The starting design is a 71-residue minibinder that lays its first helix along a largely helical site on a phage tail assembly protein from Niveispirillum, with its second and third helices touching either side. Nothing here has been assayed: structures and outcomes alike are computed.

Target sequence, possibly one domain of the protein: MGLKVASEVTVRRKAIIREPRNDHSFYDHSVKIDFTIMANSEEDELYKQTFVAPLRSDFVTDEDYRRAVQEHEAQARGYARKLLTKVVTGWPSDKKESGLEDANGEALAFSDEALAQLLELPYAVTGLVKAYREAVEGKGGQRGN

Starting binder sequence: SFGILIAVVFYMIMSHMTPAMKKIADQIEDLMLEKQYKMTEEQIDEILKKASKAKNEKELEAILEEVQKVN

Structure prediction before any mutation:
């Protein structure tokens, strides 16, 4: 079978959302997410600014350095939310399959609003960005087949 | 706190790596995410900068060893 050019690809992948705990451990939530893979032109349009980590030596004062660090982190959050809003296009309707629940413990149905609620959790954003990268590039770089 | 930053930076830099480099970079990312609360903002930024400049497996393995020593 040949490659179907100009087709959208949606894949269902397991994402691990690592909730931090008070004892410096993590509780891992296994969730299933539908990712629709961006075309390169869509990714280019989304955001292409270079993320350059600020160095303390580039700044006169500690205050200017700390502000630059905060701005760098804020840029990453903004990019991540734009990325995930675009590429997360669904999840299973059954809560046992999706791993996602509302505040009452019921299935969280996919919607723009539900996605926005999920993305308010910083550890969810972290896990979803990682899962999307793995979906595009294959887990652990094992794409030789 | 810094998990999103770590994940986004690795998302951006790994597209330009060989498969062998990606295996090491993935280990660095996972370990940084595991140890993120044991590192300062400055330590995280310095490691991320080194990772984005790495040109080969040897440089990435050195970074991995650095993160492994974080307690």

On binder helix 1, I4, L5, A7, V8, Y11 and M12 make mostly nonpolar contacts. Helix 2 faces the target's K130 and R133 with acidic side chains, while helix 3 reaches the target's V69 and the loop around A53. Each variant alters one binder residue in the baseline, the best design so far.

In which direction does Y11F push predicted binding? Nowhere much, so the change is not kept. Phenylalanine gives up the hydrogen bond to the target's E43 but still nestles among its Y79, L83, V129, Y132 and R133. The ring seems to matter more than the hydroxyl.

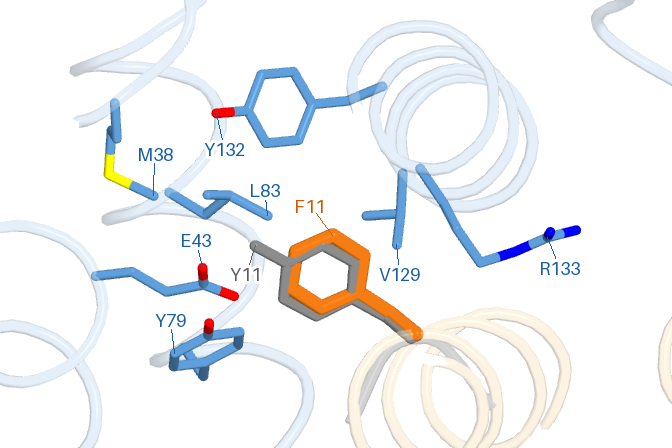
Y11F beside the target's E43, Y79 and Y132, with the old side chain gray, the new one orange and target residues blue. These views use one predicted model apiece and draw its polar contacts as dashes; a bond that most other predictions lack is treated as absent in the text.

Would the M12Q variant be preferred over the baseline for engaging the target? Yes, it is predicted to bind better and becomes the baseline. Glutamine keeps methionine's contacts with the target's Y47 and F51 but lets go of Y79. Elsewhere, binder S1 and D45 gain hydrogen bonds to the target's E73 and H72, while binder D26 loses a salt bridge to K130. A polar tip may suit this spot, though the local contacts alone do not explain the gain.

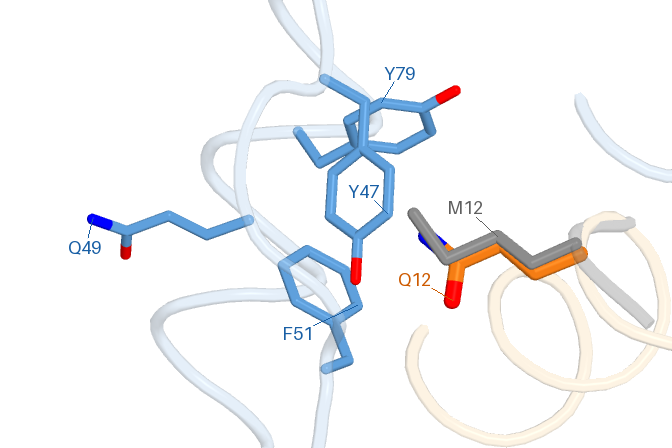
M12Q with the target's Y47, Q49, F51 and Y79.

Does A7I make this binder stickier to the target? No, it is modelled as less sticky and is dropped. Alanine sits against the target's T126 and V129. Isoleucine also reaches the target's K130, which loses its contact with binder E29. The larger side chain probably crowds a close fit between helices.

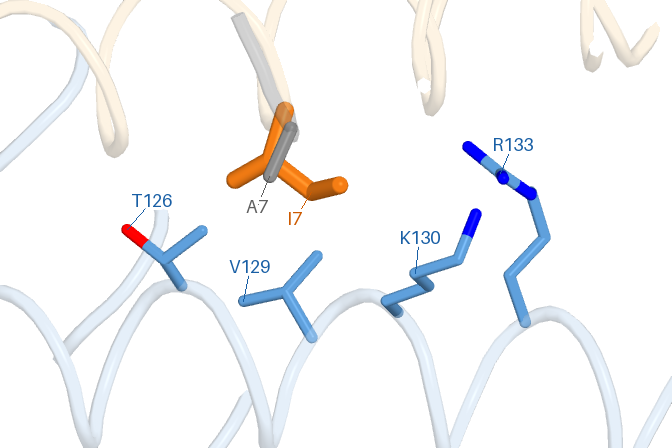
A7I with the target's T126, V129, K130 and R133.

Is K49H harmful or helpful to the predicted complex? It is roughly neutral, so lysine stays. On helix 3, lysine rests against the target's loop residues A53 and L55. Histidine still touches L55 and hydrogen-bonds to the A53 backbone, while binder S1 loses its contacts at the start of helix 1. This loop apparently accepts either side chain.

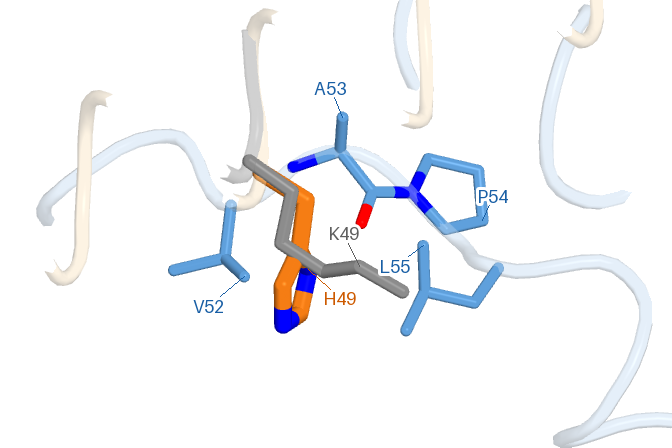
K49H with the target's A53, P54 and L55.

Which way does Q12F move predicted binding? Downward, and glutamine remains. Phenylalanine adds the target's Y79 to the existing contacts with Y47 and F51, but binder V8 loses Y79 and binder S1 disengages. An aromatic patch might seem to invite another ring, yet a rigid, nonpolar group appears to fit less well than a flexible, polar one.

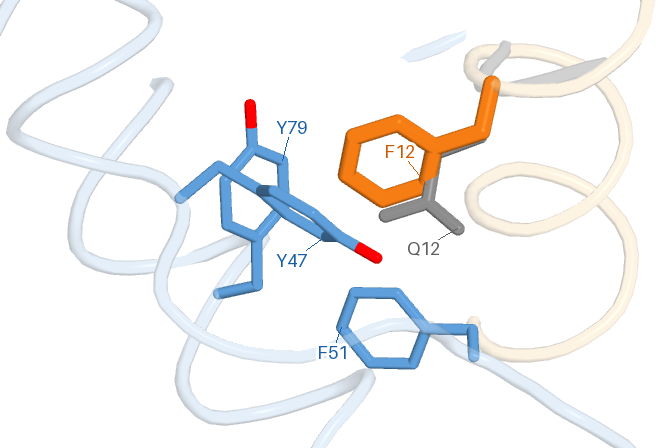
Q12F with the target's Y47, F51 and Y79.

With Q12 in place, would the Y11F variant be preferred over the baseline? No, neither is expected to bind better, and tyrosine stays. Again the hydrogen bond to the target's E43 disappears while the ring keeps its neighbours, reinforcing the idea that the hydroxyl contributes little.

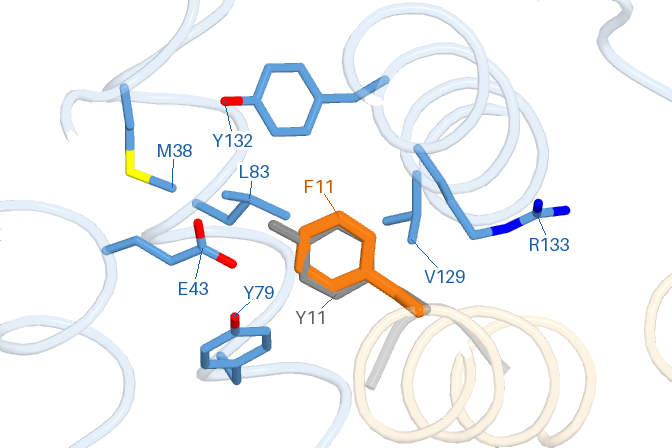
Y11F in the Q12 design, with the target's E43, Y79, L83 and Y132.

Does D45Y make the binder stickier? No, it is predicted to be less sticky and is set aside. On helix 3, aspartate touches the target's V69 and hydrogen-bonds to H72. Tyrosine does both and extends to A53 and P54. However, binder S1 and F2 lose contacts, and binder E41 comes near the target's like-charged E73. The bulky ring may shift how the whole binder sits.

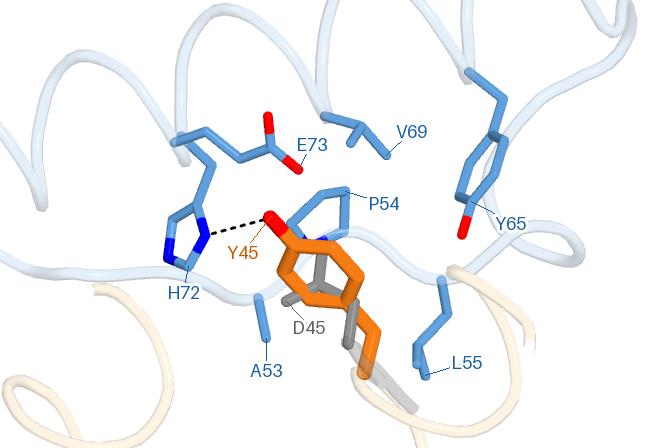
D45Y with the target's A53, P54, V69 and H72.

Is Y37H harmful or helpful to the complex? Harmful, by prediction, so tyrosine is retained. From helix 2 it leans on the target's strand residues P20 and F26, whereas histidine finds no lasting contact. The smaller, more polar ring is probably a poor partner for that nonpolar patch.

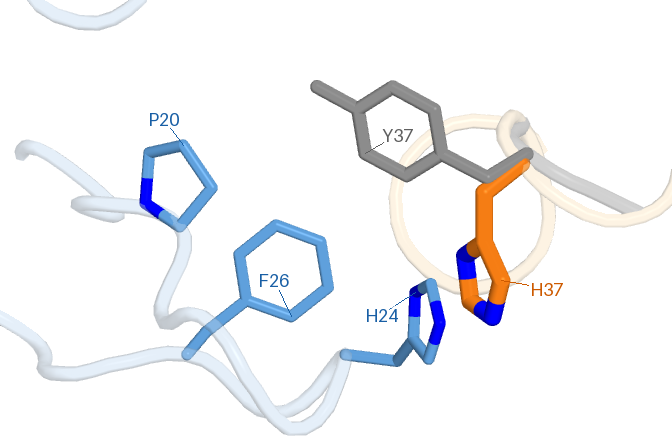
Y37H with the target's P20, H24 and F26.

In which direction does I4M push computed binding? Downward, leaving the baseline unchanged. Isoleucine fits among the target's R77, P122 and V125, with a backbone hydrogen bond to T126. Methionine keeps that bond but loses P122, and nearby binder residues F2 and L5 shed contacts too. Being hydrophobic is apparently not enough, and isoleucine's compact, branched shape may matter.

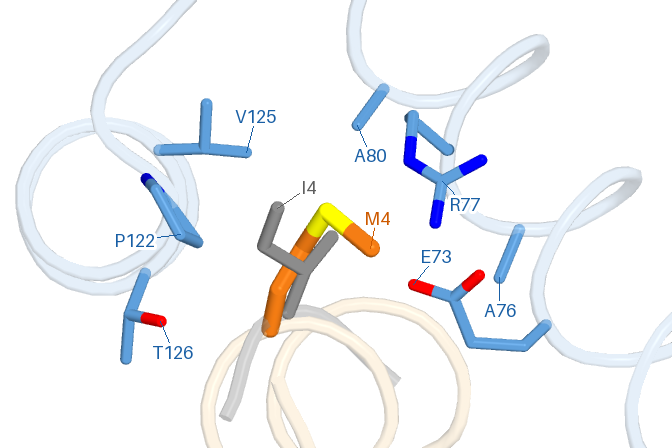
I4M with the target's R77, P122, V125 and T126.

Would the D30I variant be preferred for engaging the target? No, the baseline is predicted to bind far better and stays. Aspartate on helix 2 forms a salt bridge with the target's K130, which isoleucine cannot do. Losing that charge pairing is a plausible cause, but the variant has no reliable modelled placement on the target, so its contacts cannot settle the matter.

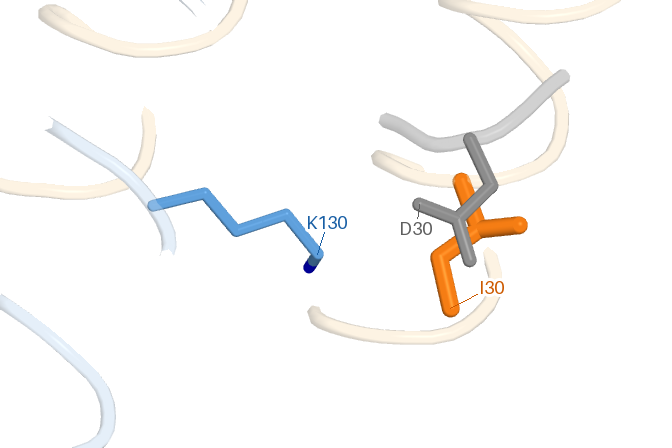
D30I with the target's K130.

Does A7L make the binder stickier? No, it is expected to be far less sticky and is discarded. Leucine keeps alanine's contact with the target's T126 but loses V129. Binder I4 also loses its backbone hydrogen bond to T126, and binder S1 comes away. Together with A7I, this suggests that bulk here pries helix 1 from its seat.

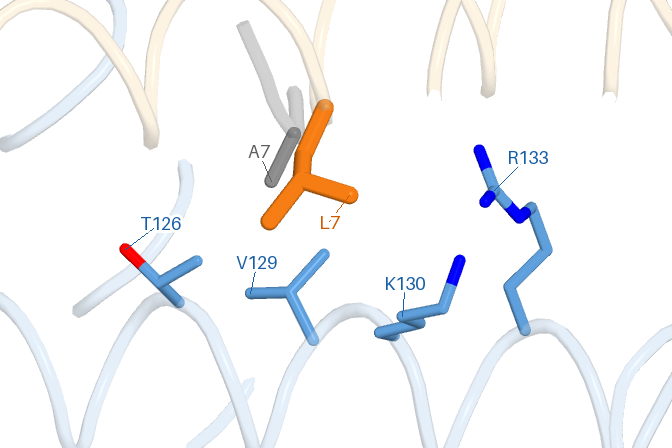
A7L with the target's T126, V129, K130 and R133.

Is D45Q harmful or helpful to the modelled complex? Neither, so aspartate stays. Glutamine preserves the contact with the target's V69 and the hydrogen bond to H72, and also touches P54. The negative charge seems dispensable when the replacement is polar and slimmer than tyrosine.

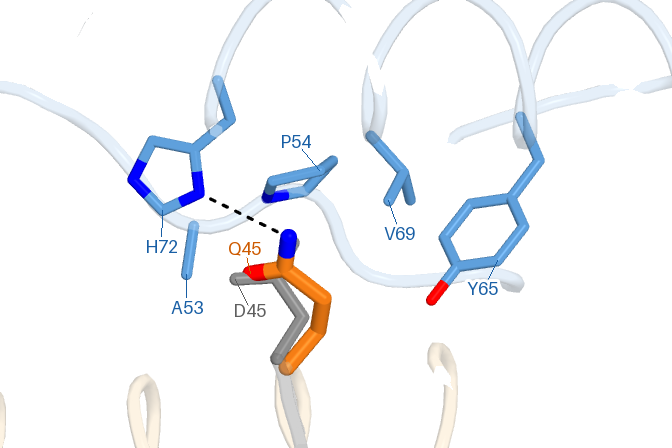
D45Q with the target's P54, V69 and H72.

Which way does I4Q send predicted binding? Downward, and isoleucine remains. Glutamine still meets the target's P122 and V125 and keeps the backbone hydrogen bond to T126, but it loses R77. Like methionine, this unbranched side chain seems unable to span the site as isoleucine does, and its polarity may add a cost.

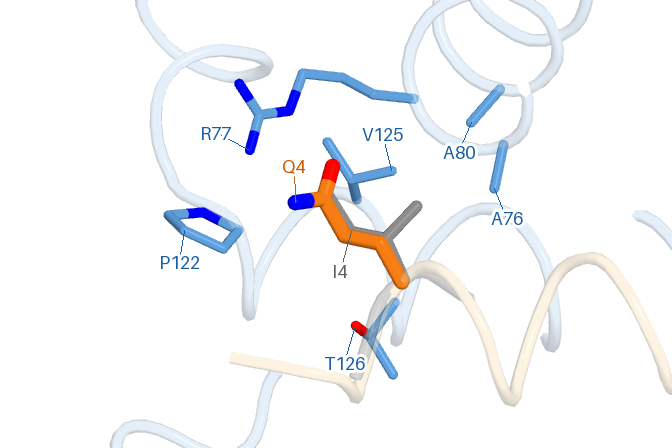
I4Q with the target's R77, P122, V125 and T126.

Would the L5N variant be preferred over the baseline? No, the baseline is computed to bind better and is kept. Leucine lies across the target's H72, E73 and A76, while asparagine touches only E73. A polar amide probably covers this stretch of helix less well than leucine's hydrocarbon.

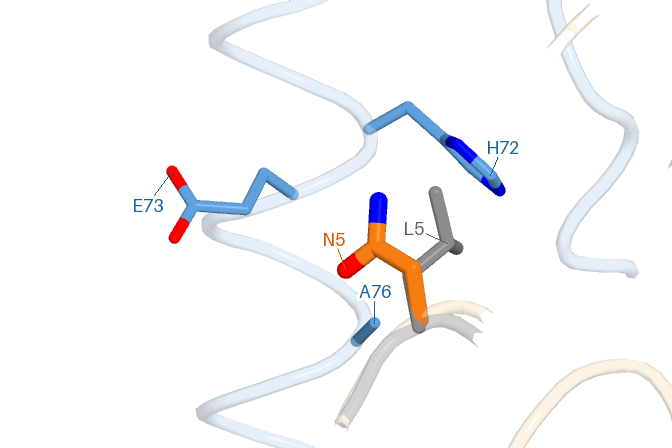
L5N with the target's H72, E73 and A76.

Does Q12R make the binder stickier? Yes, it is predicted to be stickier and becomes the baseline. Arginine keeps the target's Y47 and F51, regains Y79 and hydrogen-bonds to the backbone of Q49. Binder K49 also gains a hydrogen bond to the target's P54 backbone. Since methionine and phenylalanine touch Y79 too, the advantage more likely comes from a long chain that lies along the rings and ends in a hydrogen-bond donor.

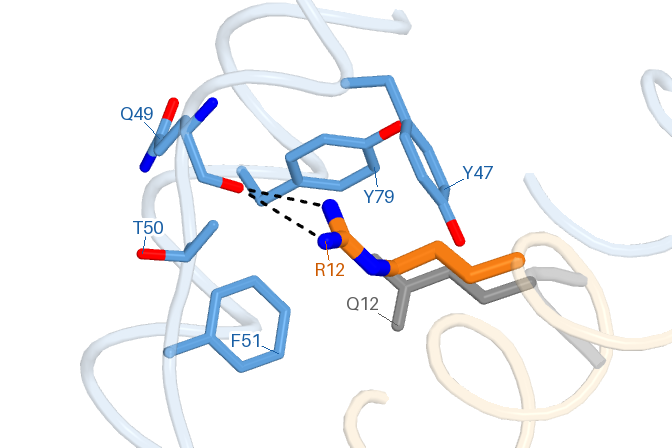
Q12R with the target's Y47, Q49, F51 and Y79.

Is F2H harmful or helpful to the predicted complex? Harmful, so phenylalanine stays. Near the start of helix 1, it covers the target's V69 and E73. Histidine trades that coverage for a hydrogen bond to E73, while binder E41 loses its hydrogen bond to the target's Q70 and moves near the like-charged E73. The new bond apparently does not repay these losses.

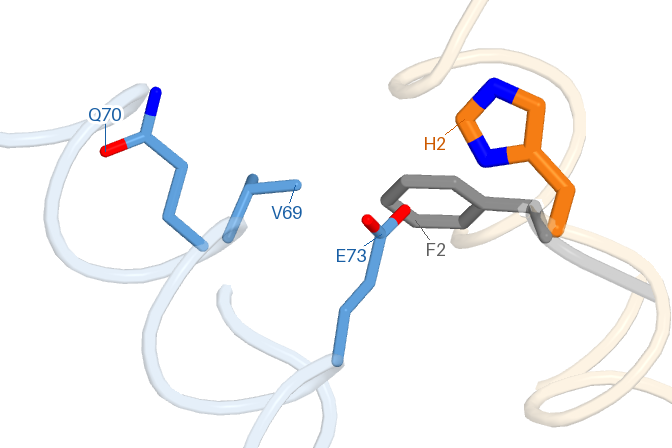
F2H with the target's V69, Q70 and E73.

The best design overall differs from the start only by M12R, reached by way of glutamine. It is predicted to bind far better than the starting design, and its interface is modelled with confidence.

Final binder sequence: SFGILIAVVFYRIMSHMTPAMKKIADQIEDLMLEKQYKMTEEQIDEILKKASKAKNEKELEAILEEVQKVN

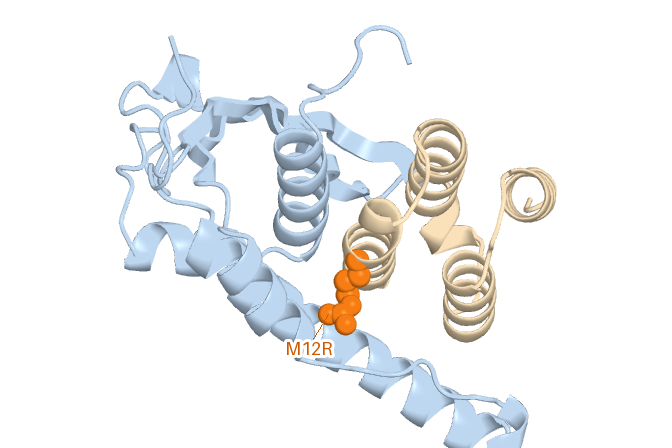
The final complex, with the target pale blue, the binder pale orange and the changed side chain, R12, as orange spheres.

Against this target, the predictions favor a closely fitted, mostly nonpolar helix 1. That means phenylalanine at binder position 2, branched isoleucine at 4, leucine at 5, a small alanine at 7, and either tyrosine or phenylalanine at 11. Binder V8 also sits in this interface, though no variant tests it. At position 12 they favor a flexible side chain with a polar tip, above all arginine, which meets both the target's aromatic patch and its Q49 backbone.

On helix 2, they favor aspartate at 30, opposite the target's K130, and tyrosine at 37, against its P20 and F26. Helix 3 appears more forgiving, accepting aspartate or glutamine at 45 and lysine or histidine at 49. They disfavor bulk at 7, large rings at 12 or 45, unbranched replacements at 4, polar ones at 2 or 5, histidine at 37 and a hydrophobic residue at 30. Extra contact at one position is no guarantee of better predicted binding when the rest of the interface gives way.